# Substitutions in a minibinder against a DUF4325 domain-containing protein

The site on the target, a DUF4325 domain-containing protein from the Patescibacteria group, posed a problem of mixed chemistry. Nonpolar side chains lay among hydroxyl groups and charged residues, so a binder had to cover hydrophobic surface while compensating any polar groups it shielded from water. The starting design was a helical minibinder of 88 residues. All structures and binding effects described here were computed, not measured.

Target sequence: MTLRLVKFGPILNSRPAGREVVLRAKQILNGFTDTYVQLDFSSVEVLTPSFADEFIKGLKNEYADKKATHMEFEKNVVIKETLALLGFI

Starting binder sequence: DEEEEEFYRYLARAINRIAQNGSFEDNLERLERFLDYVDPVIERDSDFEYLRELVEEIRRVKFDSDESIVSVFRKIYRKLLKYELERN

In silico complex, binder last:
């Protein structure tokens, strides 16, 4: 199952926005029994550390039995910078 | 904050454009325009004071390649990201 983050906006910043997206993602994922969730950052222009930290931590907390998340970002160095800073890649 | 958001967008566009292709002169001009934009923001908003020393350092750099320009944009961007995480 793939969650496309750009549907929440091309600029993903702030912890409150991250928490809001977790709640919306929970609604989307609630119908799935998969242990695998692919996070797709395609077309996202900005991903700040505070948003990413809140969102990914919140998602893992909601799906503690999920073993893997796969992060997809095209040729976007700036998304890679945020994920690397937080240690997700 | 609208100015912080604009910094992220400008830097992200600059980094991605230089990585895809651009003339050295255009990329150097892009950096100079960014620094000229940032200076008054730093002077009027203490939330951006943490960038002052880096900007001063960058203005002293002699650029000889697109890679060195990309490196500087990425350095600025990383500074923004670190500060954003520390404050939030």
């Amino acid at each position: 199952m793939t969650l496309r983050l750009v549907k929440f906006g091309p600029i993903l910043n702030s912890r409150p926005a991250g928490r809001e997206v977790v709640l919306r993602a929970k609604q989307i994922l609630n119908g799935f029994t998969d242990t695998y969730v692919q996070l797709d950052f395609s077309s996202v222009e900005v991903l700040t550390p505070s948003f990413a930290d809140e969102f990914i931590k919140g998602l893992k907390n909601e799906y503690a039995d999920k073993k893997a998340t796969h992060m997809e970002f095209e040729k976007n160095v700036v998304i890679k910078e945020t994920l690397a800073l937080l240690g997700f890649i | 904050d609208e100015e912080e958001e604009e910094f992220y967008r400008y830097l992200a566009r600059a980094i991605n454009r230089i990585a895809q292709n651009g003339s050295f002169e255009d990329n150097l001009e892009r950096l100079e325009r960014f620094l000229d934009y940032v200076d008054p923001v730093i002077e009027r908003d203490s939330d951006f004071e943490y960038l002052r020393e880096l900007v001063e350092e960058i203005r002293r750099v002699k650029f000889d390649s697109d890679e060195s320009i990309v490196s500087v944009f990425r350095k600025i961007y990383r500074k923004l990201l670190k500060y954003e995480l520390e404050r939030n």

Round 1. G22V in a loop and E49L in helix 3 together underperformed the starting design in silico. Neither position had a stable contact with the target before or after. Elsewhere, binder Y8 lost target V46, binder N16 gained target V78, and binder R74 approached the like-charged target K80. The effect was presumably indirect, perhaps because valine restricted a loop that glycine had left flexible.

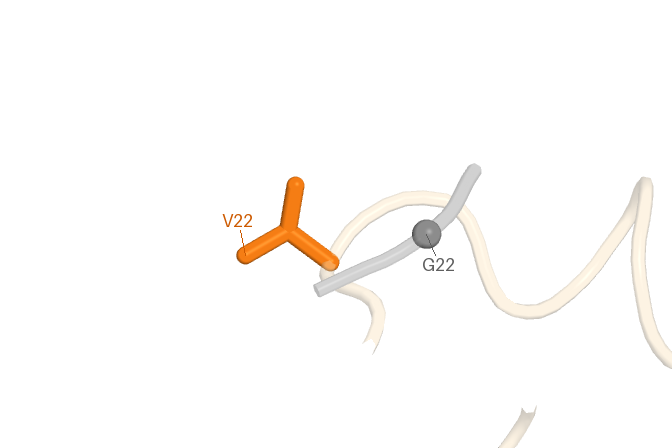
G22V is shown with the old binder overlaid on the new pose and no target residue near enough to draw; close-ups show old side chains in gray, new ones in orange and target residues in blue. Each close-up shows one of several predicted models, with close polar atoms joined by dashes; a bond that most other predictions lack is treated as absent in the text.

Round 2. R9L in helix 1 and E84R in helix 4 were predicted to impair binding severely. Binder R9 had lain against target I11 and formed a salt bridge with target E45, while binder E84 had hydrogen-bonded to target T48 and S50, including the S50 backbone. The variant could not be placed reliably. Leucine cannot form a salt bridge, and arginine cannot replace a carboxylate as an acceptor, so either change may have contributed.

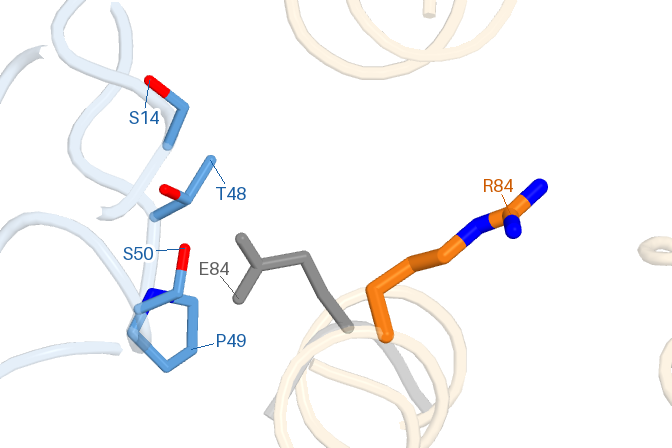
E84R is overlaid on the earlier pose, beside target S14, T48, P49 and S50.

Round 3. Pairing E5V in helix 1 with E84Y was expected to reduce affinity greatly. Binder E5 had rested on target I11, but the new complex was too uncertain to assign contacts. A bulky, neutral tyrosine probably fitted poorly where glutamate had engaged the target's hydroxyl groups.

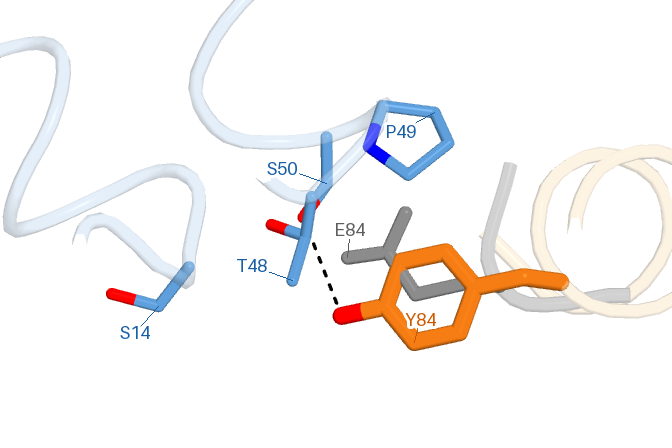
E84Y is shown with target S14, T48, P49 and S50.

Round 4. The variant carrying R9K and, in helix 4, R78H underperformed in silico. Binder K9 still touched target I11 but lacked the salt bridge to target E45. Binder R78 had packed and paired with target E81, whereas H78 only grazed target L85. Keeping the charge at position 9 did not preserve its ion pair, suggesting that arginine's reach mattered.

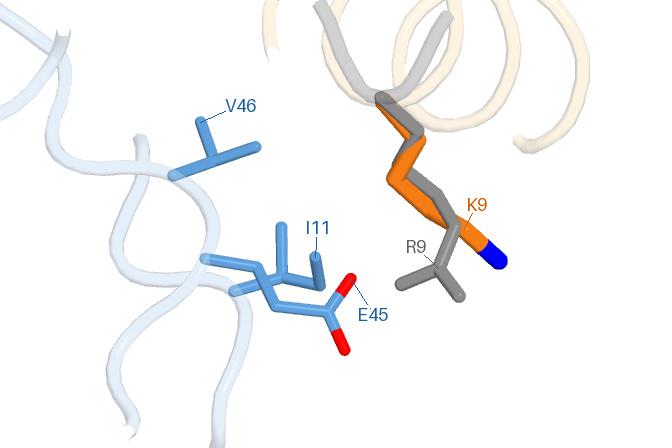
R9K is shown with target I11, E45 and V46.

Round 5. Two serine substitutions, E5S and E84S, were predicted to impair binding sharply. No dependable binding mode emerged. Serine can hydrogen-bond, but at binder position 84 it probably lacked the length and charge to hold target T48 and S50.

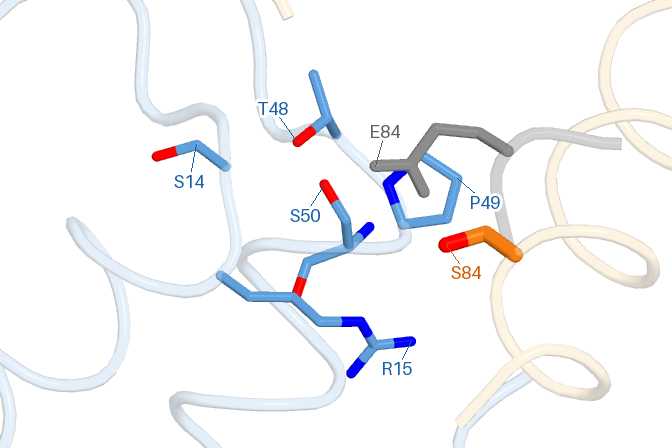
E84S is shown with target S14, R15, T48, P49 and S50.

Round 6. R74F and R78E, both in helix 4, were expected to reduce affinity. Both arginines had formed salt bridges with target E81. Binder F74 lay against target V77 and E81, while binder E78 made no lasting contact. New hydrogen bonds from binder Y77 to target T82 and the target V78 backbone apparently did not offset the loss of charge complementarity.

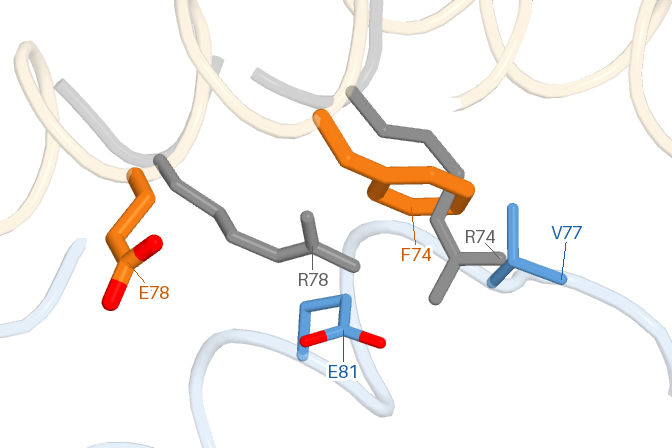
R74F and R78E are shown with target V77 and E81.

Round 7. E5F combined with Y77R in helix 4 underperformed in silico. Binder F5 retained the contact with target I11. Binder R77 touched target V78 and E81, as tyrosine had, and added a salt bridge to the latter, but binder R78 lost its hold on that glutamate. The new arginine thus seemed to take over an ion pair without adding to the interface.

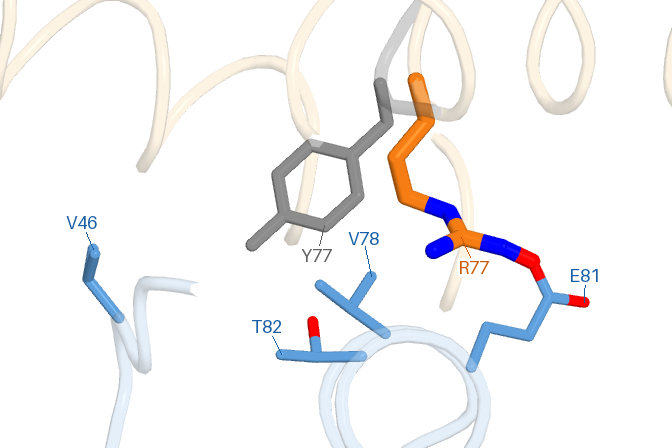
Y77R is shown with target V46, V78, E81 and T82.

Round 8. The helix 4 substitutions L81I and L85M were predicted to impair binding. Binder position 81 kept target P49 and E81 but exchanged target T82 for target L85, which binder K82 no longer touched. Binder M85 kept target P49 and L86 and also reached target D53, and binder Y77 gained the hydrogen bonds seen in round 6. These contacts did not clearly explain the result.

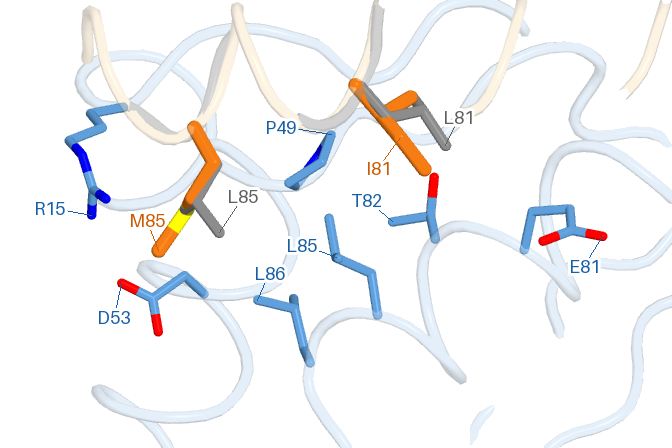
L81I and L85M are shown with target R15, P49, D53, E81, T82, L85 and L86.

Round 9. With E5I and L81D, the design underperformed by a wide margin in silico. Binder L81 had been seated against target P49, E81 and T82, and the variant gave no trustworthy pose. Aspartate would put a negative charge into a packed position beside a target glutamate, a plausible cause, although E5I was not tested separately.

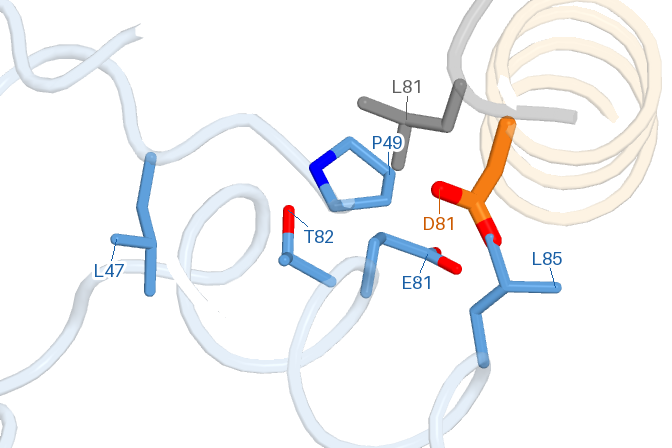
L81D is overlaid on the earlier pose, among target L47, P49, E81, T82 and L85.

Round 10. K82L in helix 4, together with E84S, was expected to reduce affinity substantially. Binder K82 had leaned on target L85, but the variant's contacts could not be resolved. E84S had now given the same result with different partners, which pointed to the loss of the glutamate as the common cause.

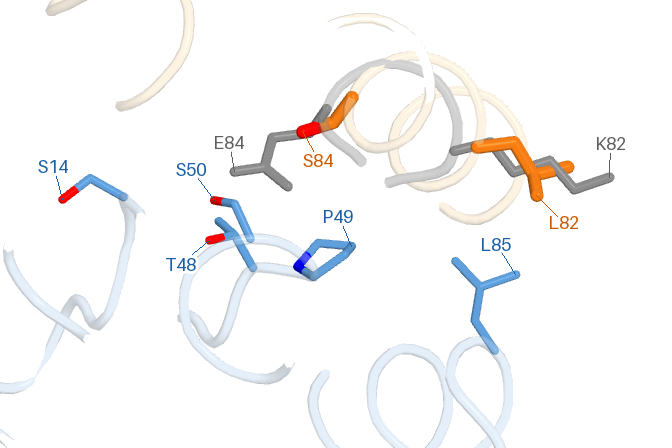
E84S and K82L are shown with target S14, T48, P49, S50 and L85.

Round 11. N16A in helix 1 and Y77L outperformed the starting design in silico, and both were carried forward in the new running best. Binder L77 kept target V78 and E81 and added target V77. Binder N16 had only skimmed target residues 75 to 78, and A16 made no stable contact. Binder E5 gained a hydrogen bond to target N13, while binder A12 and I15 lost target V78. Leucine may have suited the adjacent valines better than tyrosine did, but the two substitutions could not be separated.

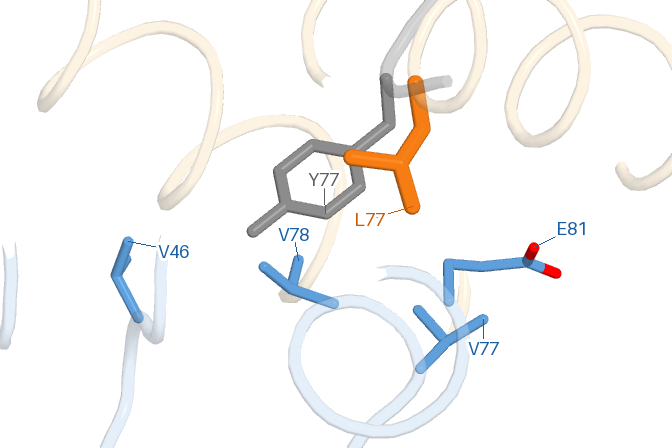
Y77L is shown with target V46, V77, V78 and E81.

Round 12. Adding G22V and L85Y to the running best was predicted to impair binding. Binder L85 had contacted target P49, L85 and L86; tyrosine kept P49 and L86 but traded target L85 for target D53. Binder R13 gained a salt bridge to target E45, and binder V22 stayed off the interface. The contacts offered no clear explanation, though G22V had also been present in round 1.

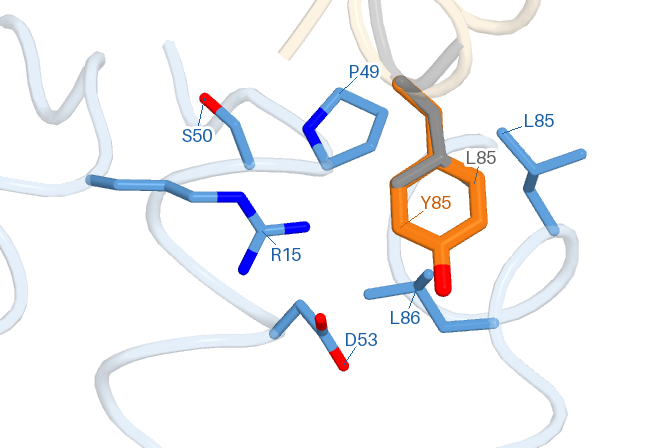
L85Y is shown with target R15, P49, S50, D53, L85 and L86.

Round 13. E5R with E84T greatly underperformed the running best in silico. Binder E5 had engaged target I11 and N13, binder E84 had held target T48 and S50, and the variant had no credible docked arrangement. Threonine, like serine, was probably a poor substitute for the carboxylate, and the charge reversal at position 5 may have added to the cost.

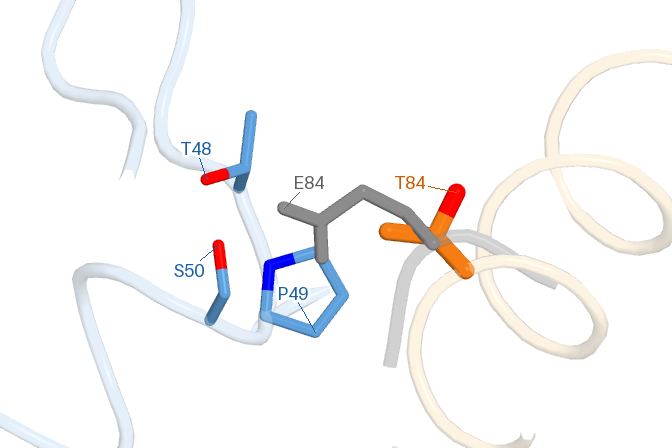
E84T is shown with target T48, P49 and S50.

Round 14. Two lysine substitutions, R78K and L85K, were expected to reduce affinity steeply. The complex could not be modelled with confidence. Lysine at binder position 85 would bring charge onto the nonpolar patch of target P49, L85 and L86, while at position 78 it might not reproduce arginine's pairing with target E81.

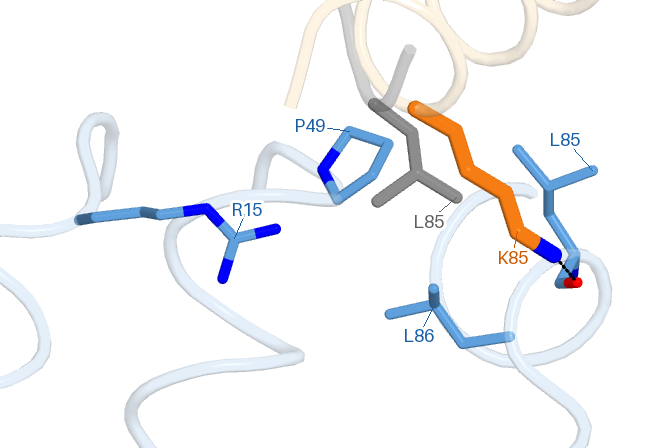
L85K is shown with target R15, P49, L85 and L86.

Round 15. R9E and I15V, both in helix 1, were predicted to impair binding strongly. Binder E9 touched target I11 but lost the salt bridge to target E45, and binder position 15 shifted from target V77 to V78. Binder E5 lost target I11 and N13, and binder Y8 lost target V46, although binder A12, R13 and A19 gained target V46, E45 and V77, respectively. Repulsion between the glutamates may have displaced the helix.

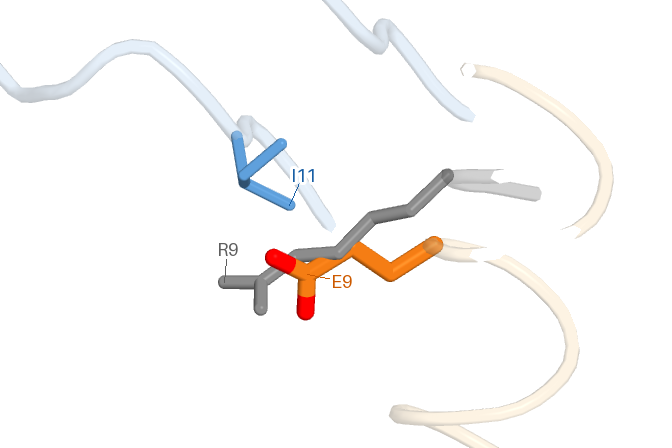
R9E is shown near target I11, with the old binder overlaid on the new pose.

Round 16. The combination of L77M and L85R underperformed heavily in silico. The binder leucines had covered the target patches around V78 and P49, respectively, and the variant's placement was uncertain. Since methionine preserved nonpolar character, the likelier cause was positive charge at position 85, consistent with round 14.

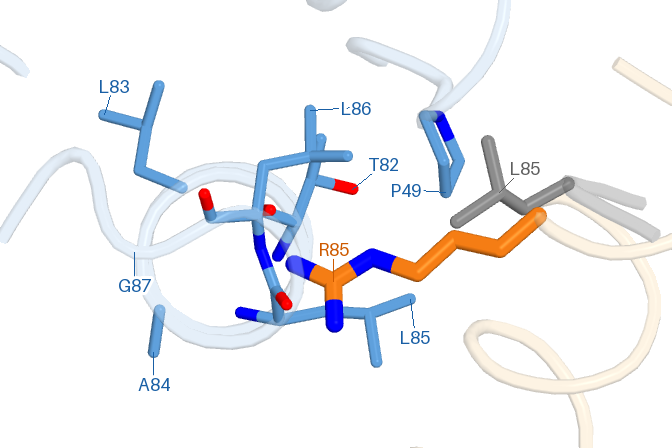
L85R is overlaid on the earlier pose, near target residues including P49, T82, L85 and L86.

Round 17. S23D in a loop and L85Y were expected to enhance affinity, and both entered the running best. Binder Y85 contacted target P49, D53 and L86, as in round 12, and binder position 23 had no stable contact before or after. Tyrosine may have covered the nonpolar patch while tolerating its polar edge. Because L85Y was common to both rounds, their opposite outcomes implicated the loop substitutions: G22V may have hurt, S23D may have helped, or both.

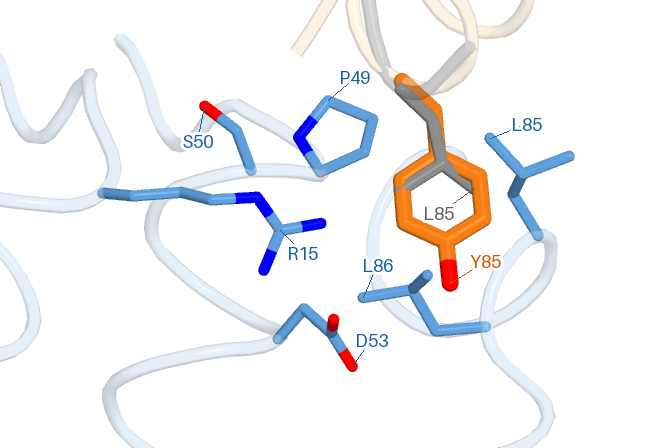
L85Y is shown among target R15, P49, S50, D53, L85 and L86.

Round 18. N27S in helix 2 and E84D were predicted to impair binding relative to the new running best. Binder position 27 made no lasting contact in either form. Binder D84 kept the hydrogen bonds to target S50 and touched target P49, but lost target T48. The penalty was smaller than in the other rounds that replaced E84, suggesting that the shorter carboxylate preserved part of its role.

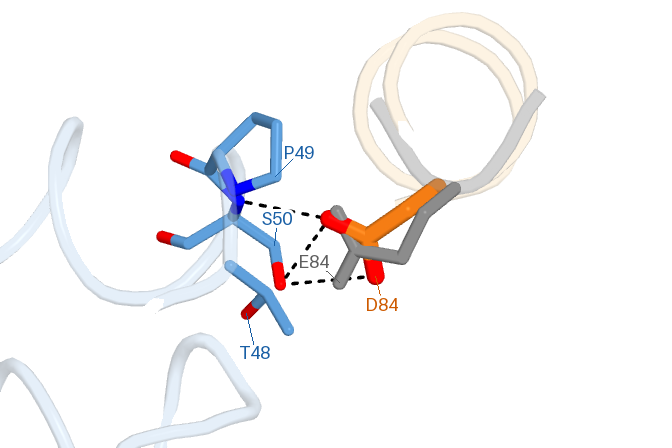
E84D is shown with target T48, P49 and S50.

The best design overall came from round 17. It carried N16A, S23D, Y77L and L85Y, outperformed the starting design in silico, and had a confidently predicted interface.

Final binder sequence: DEEEEEFYRYLARAIARIAQNGDFEDNLERLERFLDYVDPVIERDSDFEYLRELVEEIRRVKFDSDESIVSVFRKILRKLLKYEYERN

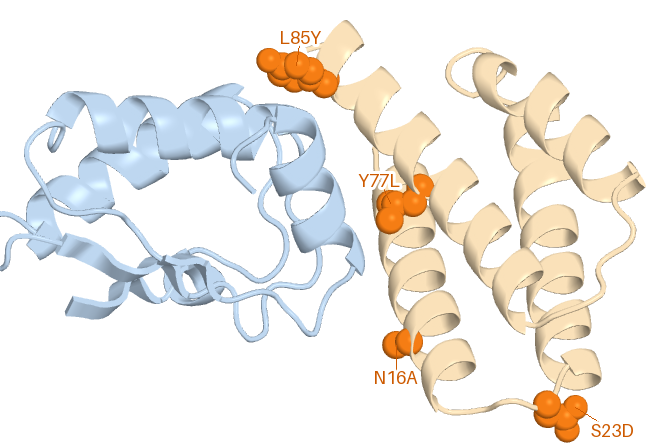
The final complex is shown with the target in pale blue, the binder in pale orange and the side chains that differ from the start as orange spheres.

The predictions favored an interface carried by binder helices 1 and 4, although paired substitutions left each position's role an inference. The clearest preference was for glutamate at binder position 84, long enough to hydrogen-bond to both target T48 and S50. Nearby, they favored uncharged packing residues: binder L77 against target V77 and V78, binder L81 against target P49, and leucine or tyrosine at binder position 85 over target P49 and L86. Arginines matched the target's acids, with binder R9 facing target E45 and binder R74 and R78 facing target E81. Binder E5, Y8 and I15 extended the interface along helix 1, and the backbone of binder N88 bonded to target R15. The predictions argued against replacing E84, putting a negative charge at position 81 or a positive one at 85, exchanging the salt-bridging arginines, and substituting valine for the loop glycine at position 22.